The target is a DUF6894 domain-containing protein from Methylobacterium durans, and the sequence shown may be just one domain of it. The site spans a helix, several strands and neighboring loops, and the binder is an antibody Fv.

Target sequence: MGRYFFDLHEDDLTISDTVGEDLADRENAGHRASYILTQIAGDAPLTDGGKRLSATVRDEANRIVFTATLNIVGEWGELGTEPFG

Starting design: VH: DVQLQESGPSLVKPSQTLSLTCSVTGDSFSDEEFSWIRKFPGNRLEYMGYVDDEDETDYNPSLKSRISITRDTSKNQYYLDLNSVTTEDTATYYCANDNRMYWGQGTLVTVSA VL: DIVLTQSPATLSVTPGNSVSLSCRASQSFTVNLHWYQQKSHESPRLLIKFLAFRRSGIPSRFSGSGSGTDFTLSINSVETEDFGMYFCQQTYQPPSTFGGGTKLEIK

Structure prediction before any mutation:
């Protein structure tokens, strides 16, 4: 049992968790962070060129014990309207 | 696109069982968590409970003795049964996908003698 | 159960002005606070998830903030399509709960 803090990032947006949550262990905290990240990413549009999201888990000693990062990169390759450089 | 559509009776008598169906069309989400939420007159919302892809359920303690949420993955349908209803169960009932946070259109159910 | 108290119950505003809607929780929790909009005869629409993450397609005039027990939805330069009901939801501790709502109406 430990207390874990969840920091979330999307581009310029950062949310720092100052409250935390009591969870059984760091693996459970990692799973929870990954689940939150997938819920945030579920509507990330590919047409914006890409998105970078991350969830960082800290323990009570303020040590990073887990980080999940999701990069979404989309590329259109049809109809010859614009080549990518 | 995914669509969630509630169906069932619009009028139920007290002491009966309220039974609603949520039909999911578009992409299949049988590996995700589906819930029922209701909105009372006066705009109060209540999360009723869910069923997940392993048929595990978690019900609001306020309803635990009266509620059953089930599914039929072959029909891509999710069901709500609420037993022994009273006029205080009059509400608009919504089904929702908890993973993607999408709600159906809602269906008004009136409980009246 | 975590009780979410929204204030004010009704907020009258002239289009073009900015507003803040309050959601206060009965106990502190992490980032699991979400905001919905519901217009007459429509289902609730998710605006903001996890405090501040706008759902795709939500205009940038909507923003969320807060921590601990005090959470805020801000609408910068309110437009006529913004009038309706707003609800906060917590998904930190079962059962999930909602605030009582704030009605945003034209002044």
């Amino acid at each position: 049992m430990g207390r874990y803090f969840f920091d979330l990032h999307e581009d310029d947006l950062t949310i720092s968790d100052t409250v935390g949550e009591d969870l059984a262990d760091r693996e459970n905290a990692g799973h929870r962070a990954s689940y939150i990240l997938t819920q945030i990413a579920g509507d990330a549009p590919l047409t914006d060129g890409g998105k970078r999201l991350s969830a960082t888990v800290r323990d009570e000693a303020n040590r990073i014990v887990f980080t999940a990062t999701l990069n979404i990169v989309g590329e259109w390759g049809e109809l010859g309207t614009e080549p990518f450089g | 696109d995914v669509q969630l559509q509630e169906s069932g009776p619009s009028l139920v008598k007290p002491s009966q069982t309220l039974s609603l169906t949520c039909s999911v069309t578009g992409d299949s989400f049988s590996d995700e968590e589906f819930s029922w939420i209701r909105k009372f007159p006066g705009n109060r919302l209540e999360y009723m409970g869910y069923v997940d892809d392993e048929d595990e359920t978690d019900y609001n303690p306020s309803l635990k003795s009266r509620i059953s949420i089930t599914r039929d993955t072959s029909k891509n349908q999710y069901y709500l049964d609420l037993n022994s209803v009273t006029t205080e169960d009059t509400a608009t009932y919504y089904c929702a996908n908890d993973n993607r946070m999408y709600w159906g259109q809602g269906t008004l159910v009136t409980v009246s003698a | 159960d975590i009780v979410l108290t929204q204030s004010p119950a009704t907020l009258s505003v002239t289009p073009g002005n900015s507003v803040s809607l309050s959601c206060r929780a009965s106990q502190s929790f992490t980032v699991n606070l979400h905001w919905y909009q519901q217009k007459s005869h429509e289902s609730p629409r998710l605006l903001i998830k996890f405090l501040a993450f706008r759902r795709s397609g939500i205009p940038s005039r909507f923003s969320g903030s807060g921590s601990g027990t005090d959470f805020t939805l801000s609408i910068n330069s309110v437009e006529t399509e913004d009038f309706g009901m707003y609800f906060c939801q917590q998904t930190y501790q079962p059962p999930s709960t909602f605030g009582g709502g704030t009605k945003l109406e034209i002044k």

Numbering runs sequentially along each chain, not by an antibody scheme, and binder residues are marked heavy or light. All structures and binding outcomes here come from computation, with nothing measured in a lab. Each mutant is built on and compared with the incumbent, the best design so far.

Q: Light F50 rests against target I36, Q39 and I40. Should light F50N be considered a gain-of-binding mutant?

A: No, it is predicted to lose binding. No reliable pose emerges, but a small polar amide probably suits these helical isoleucines less well than a phenyl ring does.

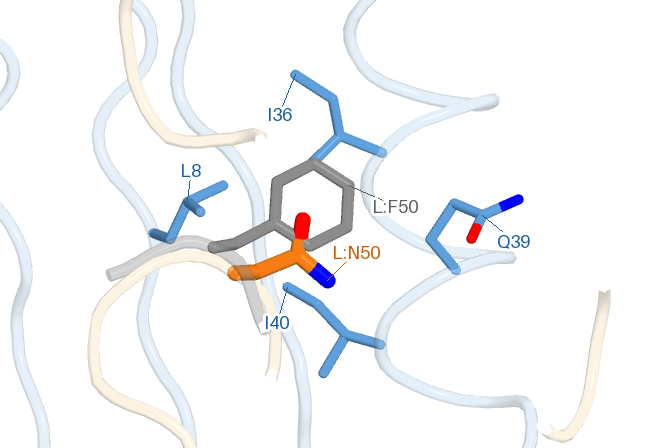
Light F50N, with the old side chain gray, the new one orange, and target L8, I36, Q39 and I40 blue. These views use one predicted model apiece and draw its polar contacts as dashes; the text goes by what most predictions agree on, which may be fewer bonds.

Q: Light F50P replaces the same helix-facing ring with proline. In which direction, if any, does binding move?

A: Downward: predicted binding deteriorates sharply. The pose is again uncertain. Besides removing the aromatic surface, proline may distort the CDR-L2 backbone.

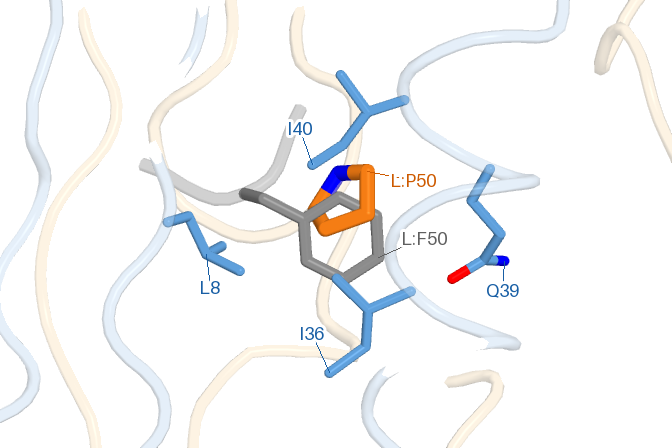
Light F50P beside target L8, I36, Q39 and I40.

Q: Light F50G + F53L removes that ring and another, which lies against target L8, E10, L13, I15 and I40. I need a binder at least as good as the incumbent. Does this mutant clear that bar?

A: No, it is predicted to fall far short, with no dependable pose. Lost hydrophobic packing is a likely cause, though the two changes cannot be separated.

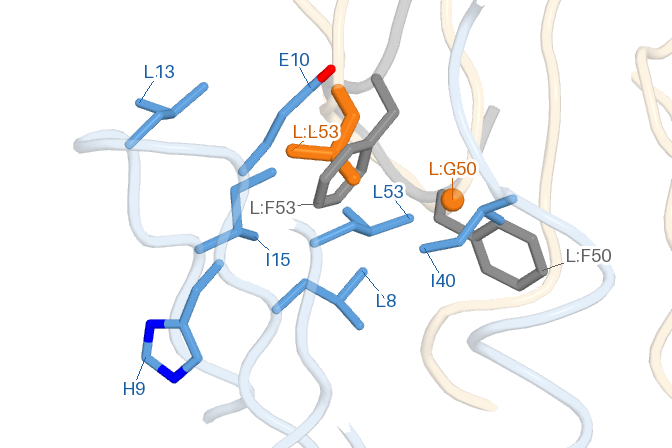
Light F50G + F53L near target L8, E10, L13, I15 and I40.

Q: Light V31 touches target L8, while light K49 hydrogen-bonds to the backbone of target Q39 and I40 and forms a salt bridge with D43. Light F53 spans the target's strands and I40. Would binding be better or worse after light V31P + K49S + F53Y?

A: Worse, according to the prediction. Proline and tyrosine keep their predecessors' partners, but serine only grazes target I40. It may be too short to cover the helix, although the other changes could contribute.

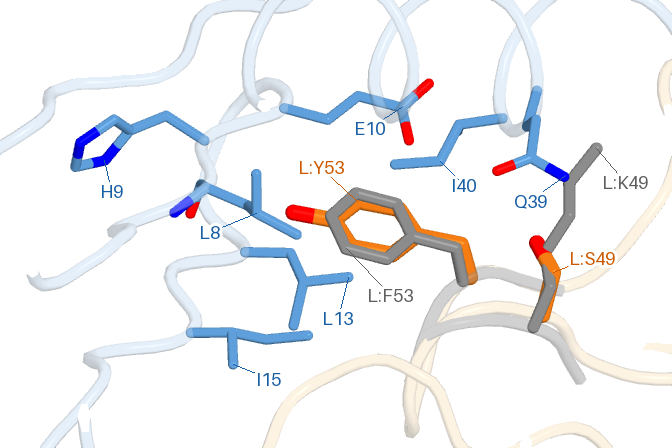
Light K49S + F53Y near target L8, L13, I15, Q39 and I40.

Q: Light F29 grazes target V19, light F50 covers the helix, and light L51 meets target I15. Does light F29L + F50L + L51K weaken binding?

A: Yes, modelled binding weakens greatly, and no trustworthy pose remains. Losing the ring on the helix and placing a charge beside an isoleucine could both hurt.

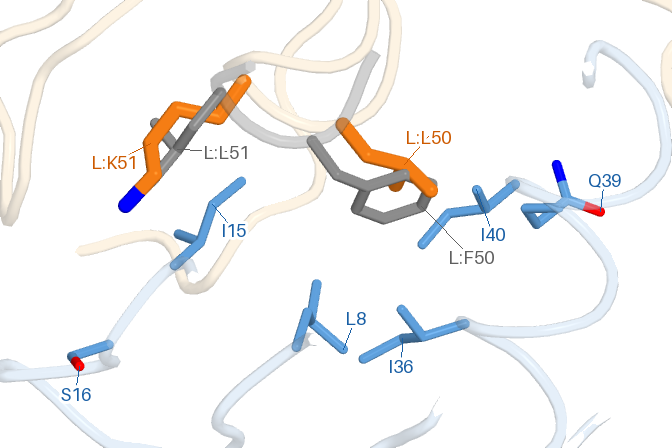
Light F50L + L51K with target I15, I36, Q39 and I40.

Q: Light R55 lies against target D43 and forms a salt bridge with it. Statement: light R55P would impair recognition. True?

A: Not true; predicted recognition stays about steady, and the starting design remains the incumbent. Proline still touches target D43, and light S56 gains a backbone-to-backbone hydrogen bond with that residue, perhaps offsetting the lost salt bridge.

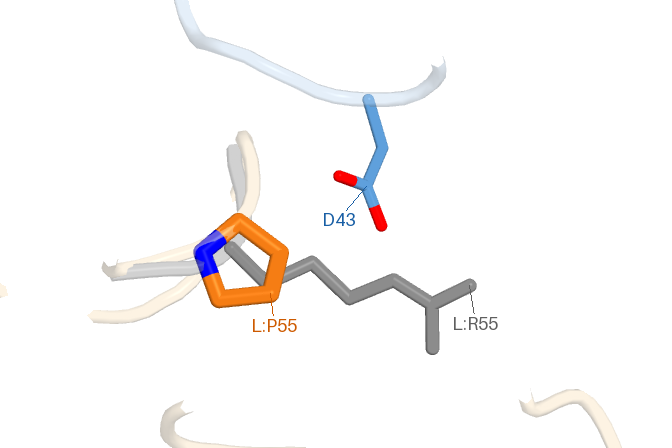
Light R55P beside target D43.

Q: Light N32 scarcely reaches target R32, and light Y92 leans on target E21. Should light N32D + Y92F be considered a gain-of-binding mutant?

A: Yes, the predicted gain is large, and it becomes the incumbent. Aspartate forms a salt bridge with target R32, while phenylalanine keeps the contact with target E21. The new charge pair is the likelier explanation, but neither change is tested alone.

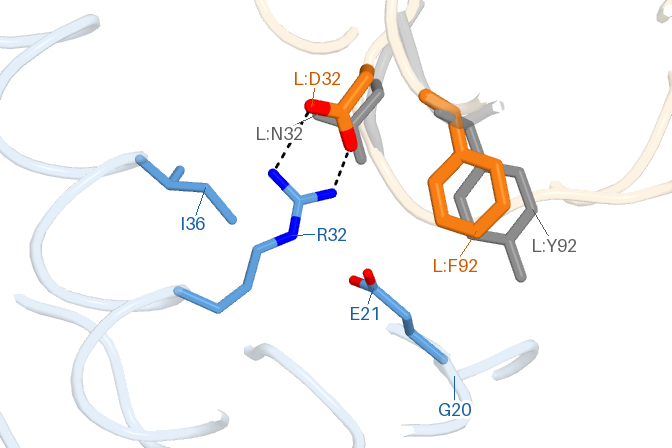
Light N32D + Y92F with target G20, E21, R32 and I36.

Q: In this incumbent, light S28 and F29 both just brush target V19. Which way, if any, does light S28R + F29E move binding?

A: Downward: computed binding deteriorates. Arginine now packs against target V19, and glutamate only brushes it. These contacts do not explain the loss; possibly the phenylalanine helps shape CDR-L1.

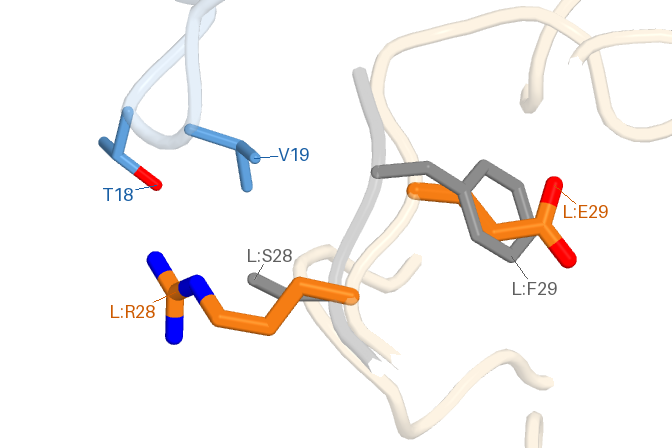
Light S28R + F29E beside target T18 and V19.

Q: Light F50 still covers target I36, Q39 and I40. With light N32D + Y92F in place, does light F50N at least match the incumbent?

A: No, it falls far short in the prediction. Asparagine retains only the contact with target I40, suggesting that a broad ring is needed to span this helix even with the new salt bridge available.

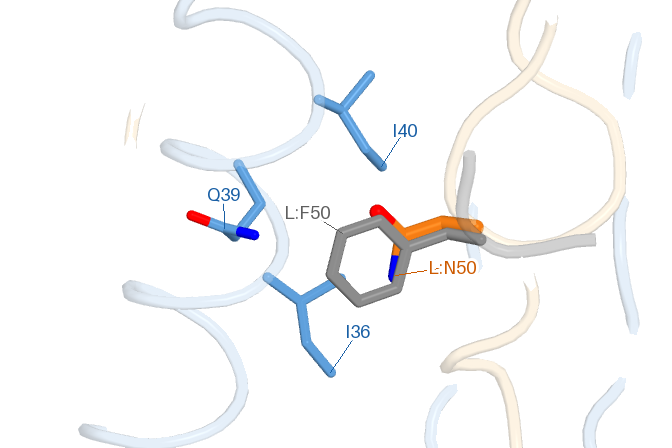
Light F50N with target I36, Q39 and I40.

Q: Light K49 bonds to the backbone of target Q39 and I40, light K49 and R55 both pair with target D43, and light S56 touches target D43 and P45. Would binding be better or worse after light K49F + R55N + S56M?

A: Worse, as modelled. Phenylalanine touches target I40, asparagine has no lasting contact, and methionine skims target P45. Letting go of target D43 at all three positions plausibly explains the decline.

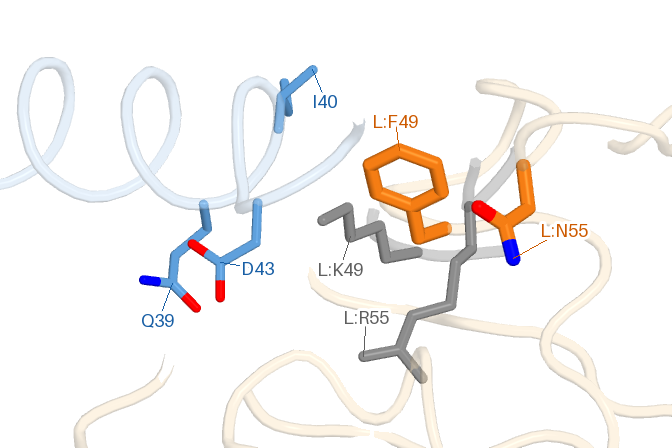
Light K49F + R55N near target Q39, I40 and D43.

Q: Light K49, a framework residue, packs against target I40 besides making those backbone bonds and its salt bridge. Does light K49I alone weaken binding?

A: No, it strengthens predicted binding and is carried forward. Isoleucine packs against target Q39 and I40, and light R55 picks up a hydrogen bond to the backbone of target Q39. Nonpolar packing seems worth more here than lysine's polar bonds, at least with arginine nearby to pair with target D43.

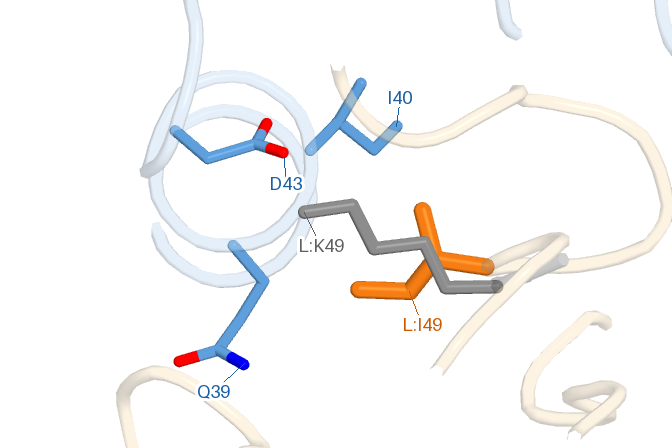
Light K49I beside target Q39, I40 and D43.

Q: Light D32 pairs with target R32, and light L51 rests on target I15. Statement: light D32Q + L51Y would impair recognition. True?

A: True, recognition is expected to suffer greatly. Glutamine loses the salt bridge and merely grazes target E21. Tyrosine stays on target I15, but light A52 leaves target L13, and heavy N99 loses its backbone hydrogen bond to target Q39. The missing charge probably matters, and tyrosine's bulk may too.

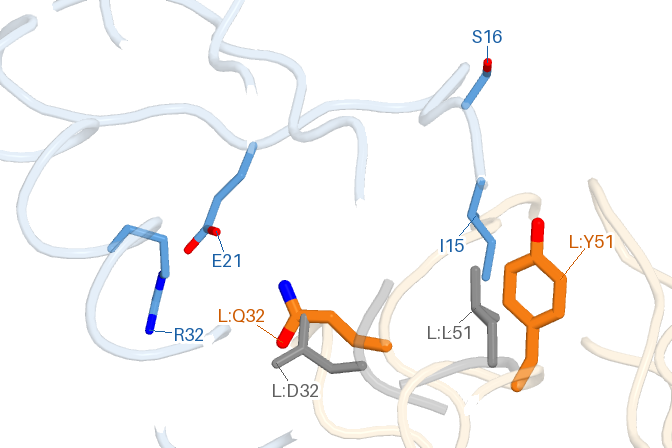
Light D32Q + L51Y with target I15, S16, E21 and R32.

Q: Light A52 sits against target L13 and I15, while light R55 engages target D43 and the Q39 backbone. Should light A52M + R55K be considered a gain-of-binding mutant?

A: No, the predicted loss is large. Methionine adds a contact with target T14, and lysine keeps only the salt bridge. Light I49, F53 and S56 lose their packing against target Q39, L13 and P45, respectively. The longer methionine may wedge the surfaces apart, though lysine could share the blame.

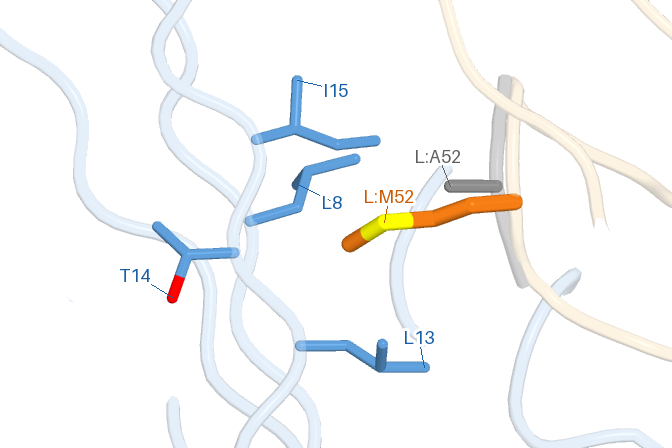
Light A52M near target L8, L13, T14 and I15.

Q: Light S56 touches target P45 and bonds through its backbone to target D43, and light F92 lies on target E21. For light S56A + F92L, what is the direction of any shift in binding?

A: Downward: modelled binding deteriorates. Alanine keeps the backbone bond but loses target P45, leucine still meets target E21, and light L51 slips off target I15. The smaller side chains may loosen the fit.

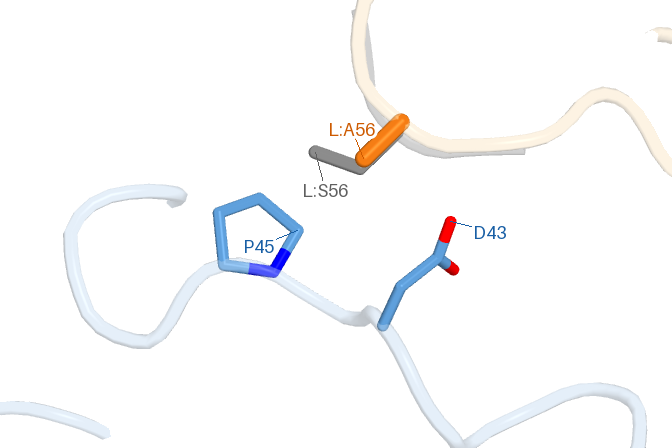
Light S56A beside target D43 and P45.

Q: Heavy F34 has no stable target contact, heavy R100 skims target G42, and light T30 hydrogen-bonds to target D17 and touches G20. I need at least the incumbent's binding. Does heavy F34W + heavy R100L + light T30S clear that bar?

A: Yes, it is predicted to surpass it, and it becomes the incumbent. Serine preserves threonine's contacts, and neither new heavy residue steadily touches the target. Light S28 gains packing against target V19, while heavy N99 loses its bond to target Q39 and light S56 leaves target P45. The contacts offer no clear reason for the gain.

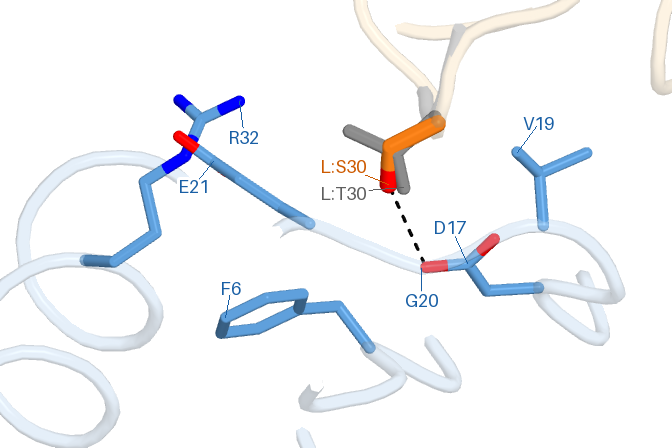
Light T30S with target D17, V19, G20 and E21.

The best design overall carries heavy F34W + R100L and light T30S + N32D + K49I + Y92F, and is predicted to bind far better than the start.

Final design: VH: DVQLQESGPSLVKPSQTLSLTCSVTGDSFSDEEWSWIRKFPGNRLEYMGYVDDEDETDYNPSLKSRISITRDTSKNQYYLDLNSVTTEDTATYYCANDNLMYWGQGTLVTVSA VL: DIVLTQSPATLSVTPGNSVSLSCRASQSFSVDLHWYQQKSHESPRLLIIFLAFRRSGIPSRFSGSGSGTDFTLSINSVETEDFGMYFCQQTFQPPSTFGGGTKLEIK

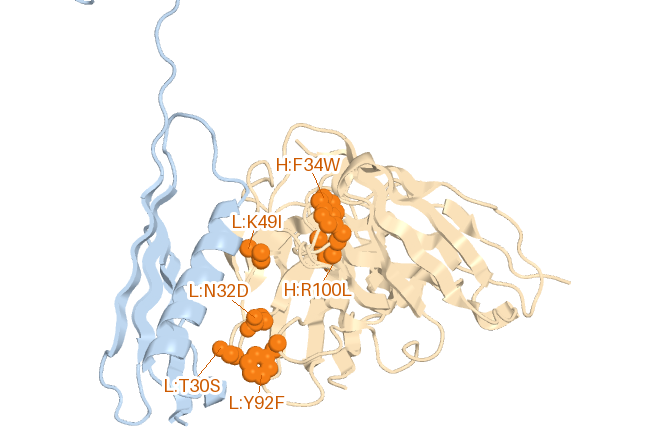
The whole final complex, with the target pale blue, the binder pale orange, and side chains that differ from the start as orange spheres.

The predictions favor an interface carried mostly by the light chain, with a nonpolar center and polar edges. At the center, they favor aromatic light F50 and aliphatic light I49 on the target helix around Q39 and I40. Light L51, small A52 and aromatic F53 cover the target strands around L13 and I15, though these positions are changed only in combinations.

At the edges, they favor an acid at light 32 facing target R32, together with phenylalanine at light 92 against target E21. A small hydroxyl side chain at light 30 serves target D17, and light R55 and S56 hold target D43, where an individual salt bridge appears dispensable. They argue most clearly against replacing the ring at light 50. More tentatively, they disfavor neutralizing light 32, adding bulk at light 51 or 52, putting charges at light 28 and 29, and abandoning target D43.